The target is a ubiquitin-like domain-containing protein from Hymenochaetaceae.

Target sequence: MLLSDTEQKPDIKPDANEKIMLIVRHEDKEIKIALKSNHAMQKLFEAAGKAFQMDYKTLKFYYNDKRLRPDDSVASMEMEDGDEISAFLEQLGGSSAL

Starting minibinder sequence: QLYRALGAYIEEDEKIYYEASFYRENDRYYFAIEIRDPDTGDYMLVEFPPDPDVTTDEEAERVLRRILEIFRQ

This is the structural model for those sequences.
Amino acid sequence: MLLSDTEQKPDIKPDANEKIMLIVRHEDKEIKIALKSNHAMQKLFEAAGKAFQMDYKTLKFYYNDKRLRPDDSVASMEMEDGDEISAFLEQLGGSSAL
Amino acid sequence: QLYRALGAYIEEDEKIYYEASFYRENDRYYFAIEIRDPDTGDYMLVEFPPDPDVTTDEEAERVLRRILEIFRQ
Repeated sequence: MLLSDTEQKPDIKPDANEKIMLIVRHEDKEIKIALKSNHAMQKLFEAAGKAFQMDYKTLKFYYNDKRLRPDDSVASMEMEDGDEISAFLEQLGGSSAL
Repeated sequence: QLYRALGAYIEEDEKIYYEASFYRENDRYYFAIEIRDPDTGDYMLVEFPPDPDVTTDEEAERVLRRILEIFRQ
């Protein structure tokens, strides 16, 4: 078995500031957001709102069925690279069967 | 592989830098926006799914400007 190899530098990643990539989903749309593990979720909410062209204050964000708060972080919620956050409109009660 | 980028600061937020970009790979266009706070070192990168309706560089440049306008608000 051969690994495809390009020039690589060793990566030393301190736990508190590691960057991870999360998938943020709203209805049939998704985006990927890369951020540091201690970054506050407030900034992720703001970016997701703009990417979906919605006011983020109209959205509720969930990770593993837990409601996220603005001062939560990747680290405090123990999120891992590739994990998914779901965004739902407050007035729609989460799931719309359209 | 073509790469283009367009950046701006927002006057209301003047400390946050946005840079929208695209690259073309195998005739598909991939879009992203980088969001930086140079005072705190905060960094985020938002990656969009490819838009199959974008097939030319001119169309991709228009999408780039639209992304930047959306985030400037």

All structures and binding outcomes described here are computed predictions, and none has been tested experimentally.

The first variant is F22Y+D27G+I35V+F48R. Of the replaced residues, only Phe48 touches the target, at Ala51 in its helix. Predicted binding is weaker, so the starting design remains the baseline. Arg48 finds no steady partner and the binder shifts, perhaps because a charged group suits this nonpolar spot poorly.

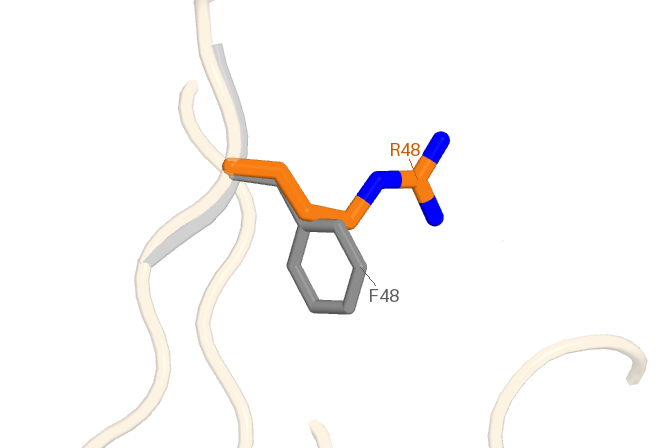
F48R, with the old side chain in gray and the new in orange; target residues, blue elsewhere, are too distant to appear. Dashes in these pictures mark polar contacts in a single prediction; the description keeps to bonds found in a majority of the models.

I35L+D42L+V46I+F48S alters three contacting residues: Asp42 lies against target His39, Val46 against target Ile31 and Ile33, and Phe48 against target Ala51. Computed binding drops sharply. No reliable pose emerges; losing the Phe48 ring may contribute, but the mutations cannot be separated.

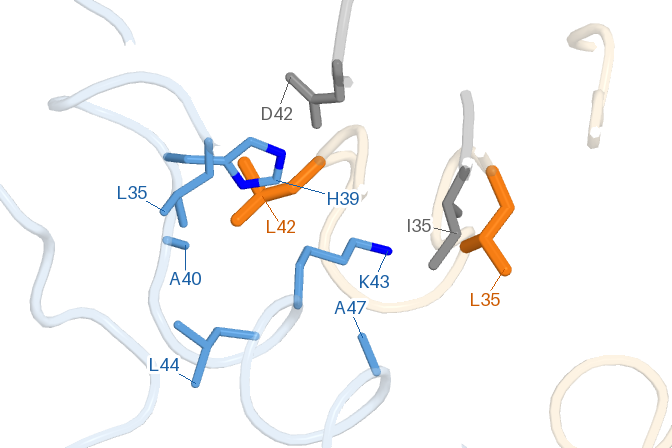
D42L and I35L, overlaid on the baseline pose near target Leu35, His39 and Lys43.

D42A+M44W+V46T+F71D again changes Asp42 and Val46, along with Met44, which touches target Ile33, Lys43 and Ala47, and Phe71, which covers target Ala47, Lys50 and Ala51. Predicted binding is far weaker. The binder cannot be placed with confidence, plausibly because bulk and polarity disrupt a fitted hydrophobic patch.

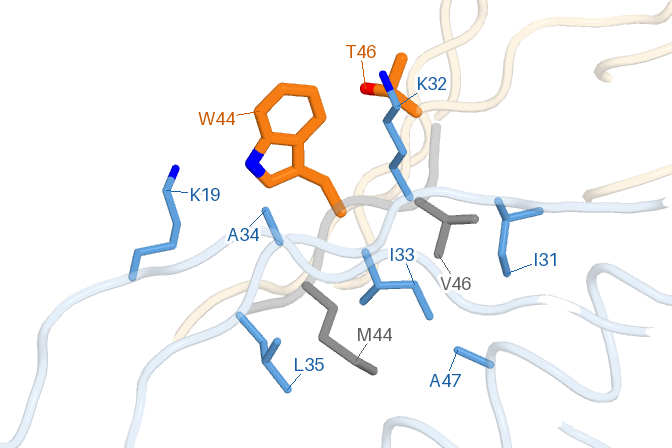
M44W and V46T, overlaid near target Ile31, Ile33 and Leu35.

V46W+F71V replaces just the valine facing the target's strand isoleucines and the ring facing its helix. Computed binding falls steeply, leaving no dependable pose. Tryptophan may be too large for the first site, and valine too short for the second.

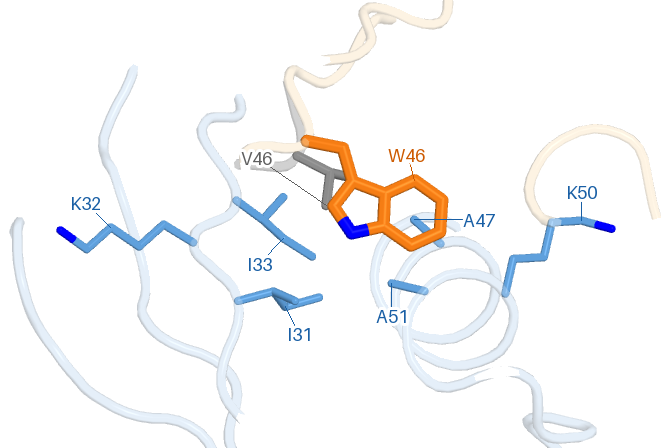
V46W, overlaid near target Ile31, Ile33 and Ala47.

In F48A+I70V+F71S+Q73H, both interface phenylalanines are replaced, together with Ile70, which rests on target Lys50 and Gln53, and Gln73, which grazes that lysine. The result is much weaker predicted binding. In a shifted pose, Val70 still meets target Lys50, but Ala48 and Ser71 hardly reach the surface, suggesting that covering the helix takes large side chains.

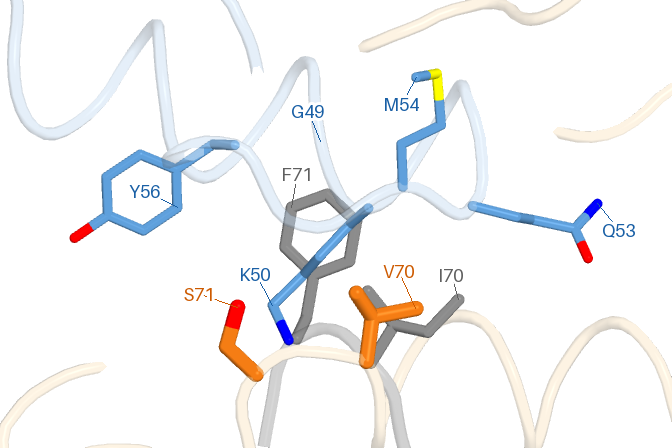
F71S and I70V beside target Lys50 and Gln53.

L45M+V46N changes neighbors on the binder's fourth strand, where Leu45 forms a backbone hydrogen bond with target Ala34 and Val46 meets the two isoleucines. Computed binding goes down greatly, and the pose becomes uncertain. Since methionine can make the same backbone bond, the polar asparagine in a hydrophobic site is the likelier cause.

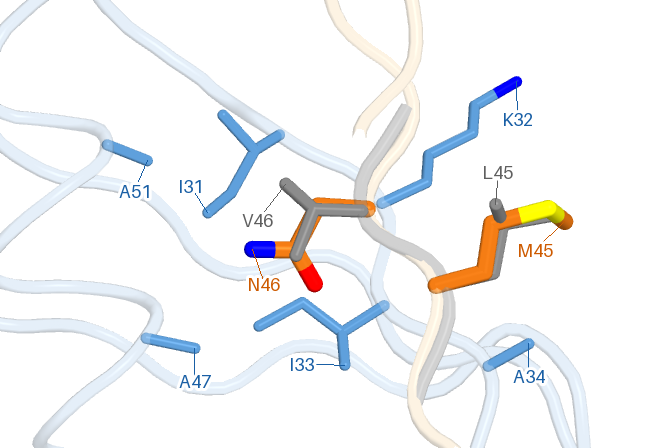
V46N and L45M, overlaid near target Ile31, Ile33 and Ala34.

P49N+R66N+I70Y+Q73D replaces Pro49, which brushes target Glu30, and Arg66, which hydrogen-bonds to target Gln53, as well as Ile70 and Gln73 beside target Lys50. Predicted binding weakens. The binder shifts, with Asn49 against target Glu30 and Tyr70 against target Gln53. These contacts apparently do not repay the loss of the hydrogen bond and of Ile70's packing against the lysine.

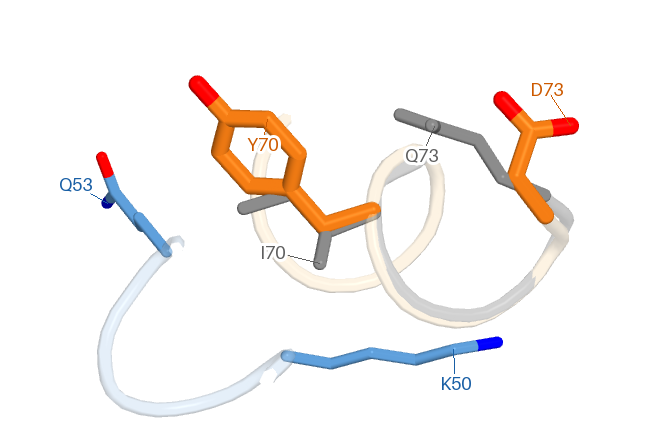
I70Y and Q73D beside target Lys50 and Gln53.

Q1S+E47M changes the noncontacting first residue and Glu47, whose backbone pairs with target Lys32. Predicted binding is stronger, and this variant becomes the baseline. Met47 keeps the backbone bond and adds packing against target Lys32 and Ile33. Ser1 makes no steady contact, so the gain probably comes from methionine laying its flexible, nonpolar side chain along the target strand.

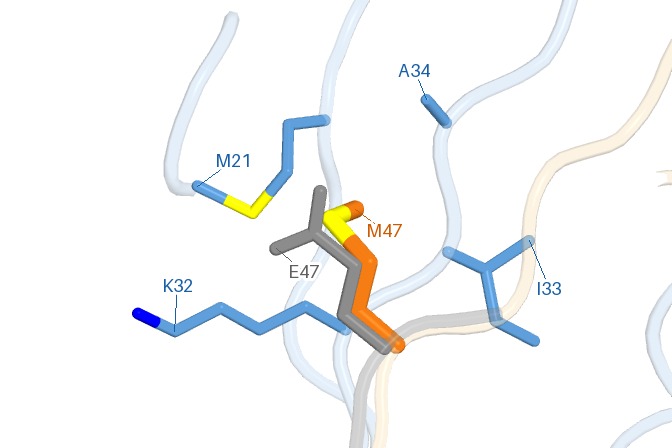
E47M beside target Met21, Lys32 and Ile33.

Next, Y43S+P49A removes a ring that rests on target Lys19 and a proline that skims target Glu30 and Ile31. Computed binding is essentially unchanged, and the baseline stays. Ser43 hydrogen-bonds to the same lysine, possibly trading one interaction for another of similar worth.

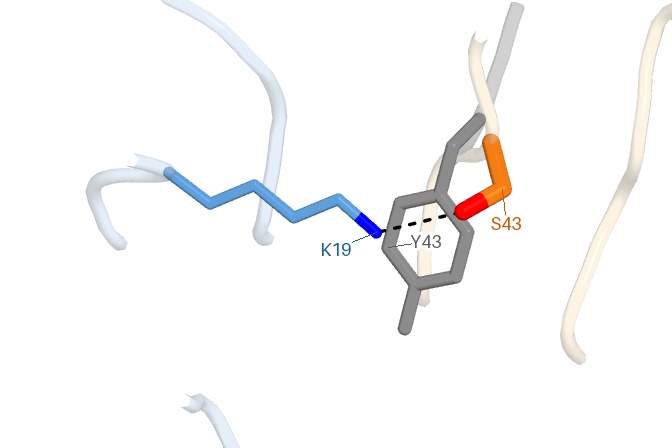
Y43S beside target Lys19.

Y43W+V46I+M47D+Q73Y alters residues that contact, in order, target Lys19, Ile33, the Lys32 and Ile33 pair, and Lys50. Computed binding goes down. Asp47 retains the backbone bond but loses methionine's packing, a likely cost. Ile46 now meets target Ile31 and Ala47, while binder Phe71 loses contact with that alanine, hinting that even one extra carbon disturbs the fit.

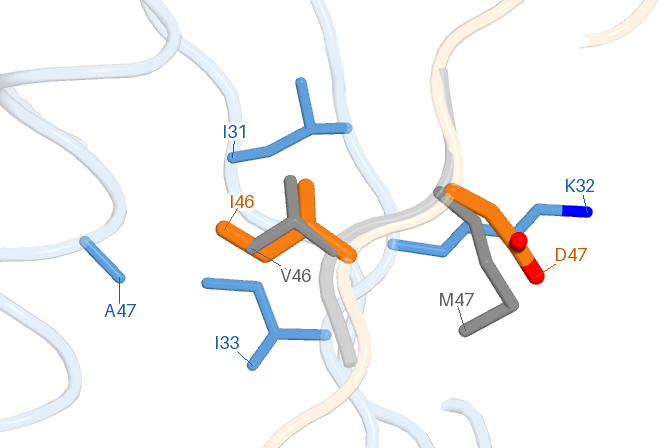
V46I and M47D beside target Ile31, Lys32, Ile33 and Ala47.

Y3P+I16Y+Y43S+F48Y changes two loop residues without steady contacts, plus Tyr43 on target Lys19 and Phe48 on target Ala51. Computed binding goes up, and all four mutations join the baseline. Tyr16 and Ser43 hydrogen-bond to target Lys43 and Lys19, respectively, while Tyr48 preserves the ring contact. Binder Asp42 also gains a salt bridge to target Lys36, and Met44 reaches target Leu35. Because Y43S brought no net gain alongside P49A, Tyr16's new bond is an attractive explanation, though it is not isolated.

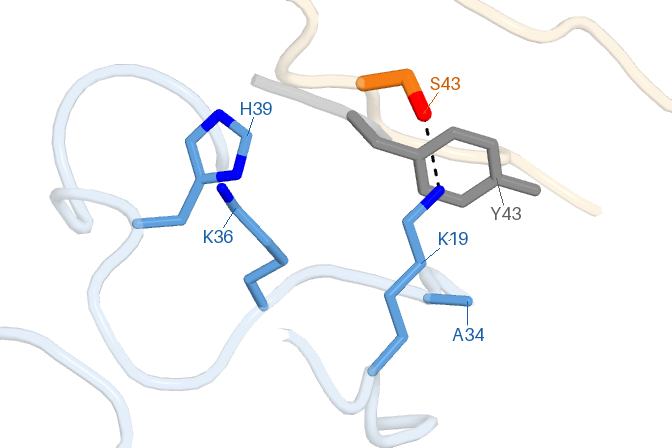
Y43S with target Lys19, Ala34, Lys36 and His39.

On this background, V46W+M47Q replaces Val46, which touches target Ile33, and Met47, now lying against target Met21 and Lys32. Predicted binding is far weaker. No trustworthy pose is found, consistent with tryptophan again crowding position 46.

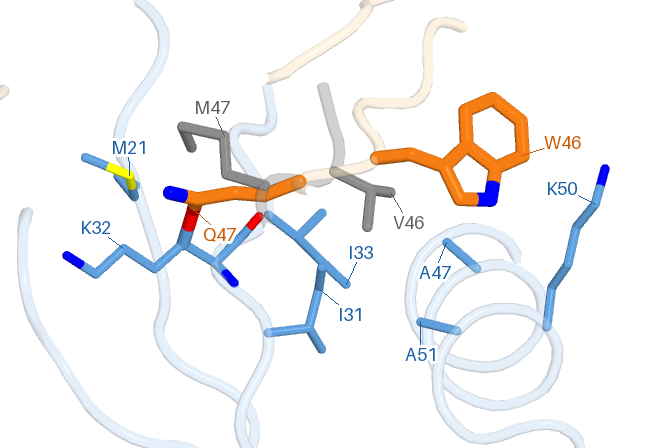
M47Q and V46W with target Met21, Lys32 and Ile33.

R66L+I70L alters the binder helix, where Arg66 now lacks a steady partner and Ile70 touches target Lys50 and Gln53. Predicted binding holds about level, and neither mutation is kept. Leu70 loses packing against the lysine but retains a backbone hydrogen bond to it and contact with the glutamine, so this edge seems to tolerate a similar aliphatic residue.

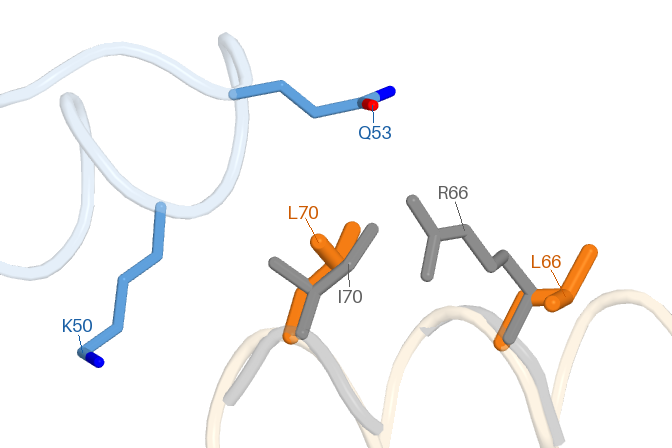
I70L and R66L beside target Lys50 and Gln53.

E34T+S43Y+L45K+M47K changes Glu34 and Ser43, both by target Lys19, and the two residues whose backbones pair with target Ala34 and Lys32. Computed binding declines steeply. The backbone bonds survive, but Tyr43 exchanges a hydrogen bond for packing, and the Lys47 side chain touches only target Met21. Two added positive charges may be repelled by this lysine-rich face.

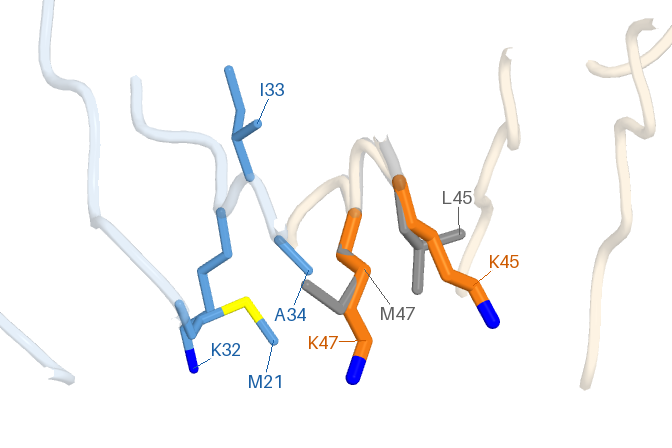
M47K and L45K beside target Met21, Lys32 and Ala34.

I33M+P49A replaces binder Ile33, which has no steady target contact, and Pro49, which only grazes target Glu30. Predicted binding is much weaker. Neither new residue holds a contact; Met44 loses target Leu35, while Tyr48 gains target Ile31 and Ile67 gains target Gln53. These changes do not explain so large a drop, although the earlier tolerance of P49A casts suspicion on I33M.

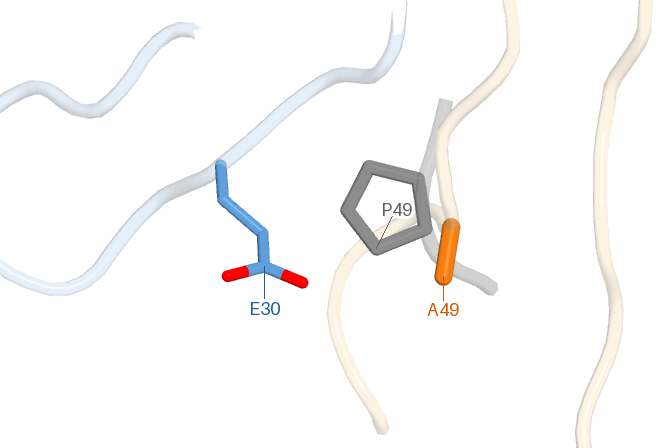
P49A beside target Glu30.

M44W+V46Q+P49N+Q73W changes Met44, set against target Ile33, Leu35 and Lys43, and Val46, also on target Ile33, plus two lightly contacting residues. A large fall in computed binding follows. The pose is unresolved, plausibly again from excess bulk at 44 and polarity at 46.

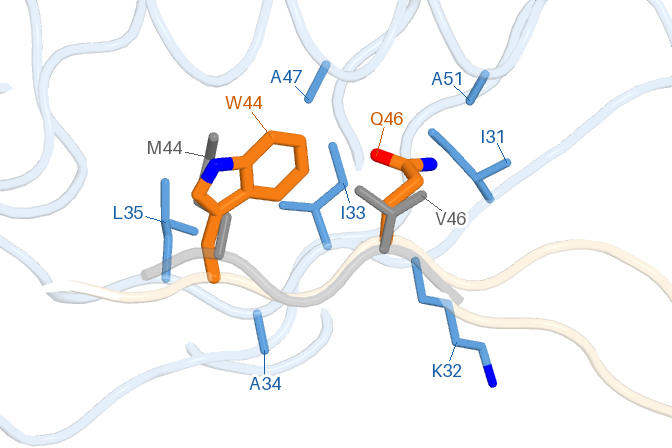
M44W and V46Q, overlaid near target Ile31, Ile33 and Leu35.

M44G+M47S removes both methionines, which together cover target Met21, Lys32, Ile33, Leu35 and Lys43. Predicted binding becomes far weaker. Gly44 merely brushes target Ala34, and Ser47 keeps only its backbone bond, suggesting that strand pairing needs the support of side-chain packing.

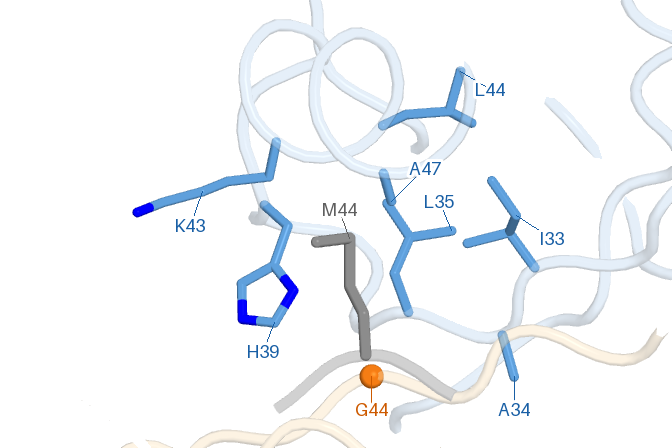
M44G with target Ile33, Ala34, Leu35 and Lys43.

V46W+I70Q alters the contacts with target Ile33 on the strand and target Lys50 and Gln53 at the helix end. Computed binding drops heavily, with no credible placement of the binder. As the third such result involving Trp46, each with a different partner mutation, this strengthens the case for crowding.

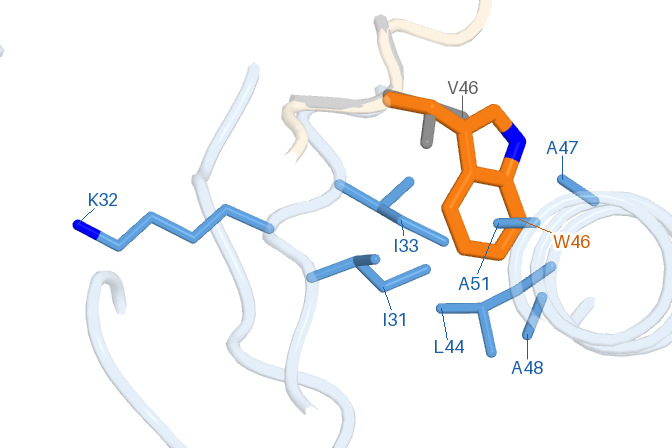
V46W, overlaid near target Ile31, Ile33, Ala47 and Ala51.

D42W+M44W+V46Y+M47E replaces Asp42, which bridges to target Lys36 and touches target His39, and the three nonpolar side chains gripping the target's sheet. Predicted binding is greatly weakened. No pose can be assigned reliably; three large rings probably obstruct strand pairing, and tryptophan cannot form the salt bridge.

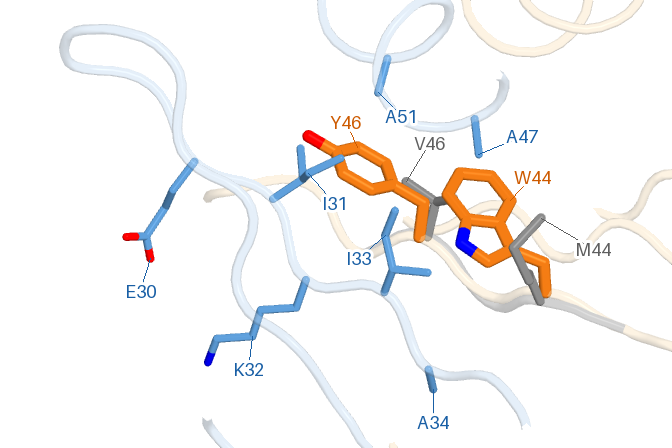
M44W and V46Y, overlaid near target Ile31, Ile33 and Ala47.

The best design overall is Q1S+Y3P+I16Y+Y43S+E47M+F48Y, with a confidently modelled interface and far stronger predicted binding than the start.

Final sequence: SLPRALGAYIEEDEKYYYEASFYRENDRYYFAIEIRDPDTGDSMLVMYPPDPDVTTDEEAERVLRRILEIFRQ

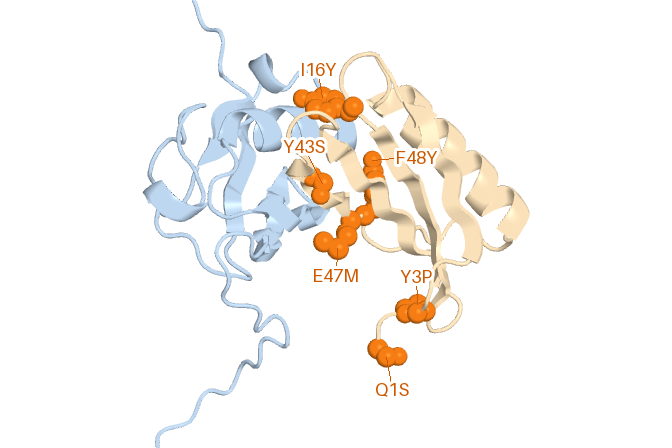
The final complex, with the target in pale blue, the binder in pale orange and side chains that differ from the start as orange spheres.

The predictions favor a binder strand that pairs with target Ala34 and Lys32 through the backbone of positions 45 and 47, supported by nonpolar side chains of fitting size. These are methionine at 44 against target Ile33 and Leu35, a compact valine at 46, and methionine at 47 against target Met21 and Lys32. The target helix is best covered by aromatic rings at binder positions 48 and 71, with isoleucine or leucine at 70. Around this core, binder Tyr16, Asp42 and Ser43 offer polar partners to target Lys43, Lys36 and Lys19, respectively.

The predictions disfavor bulky or polar residues at 46, tryptophan or glycine at 44, charge at 47, added lysines along the pairing strand, and loss of either ring over the helix. Binder Ile33 also seems worth keeping despite its lack of contact. Because every variant combines mutations, these preferences for individual positions remain inferences.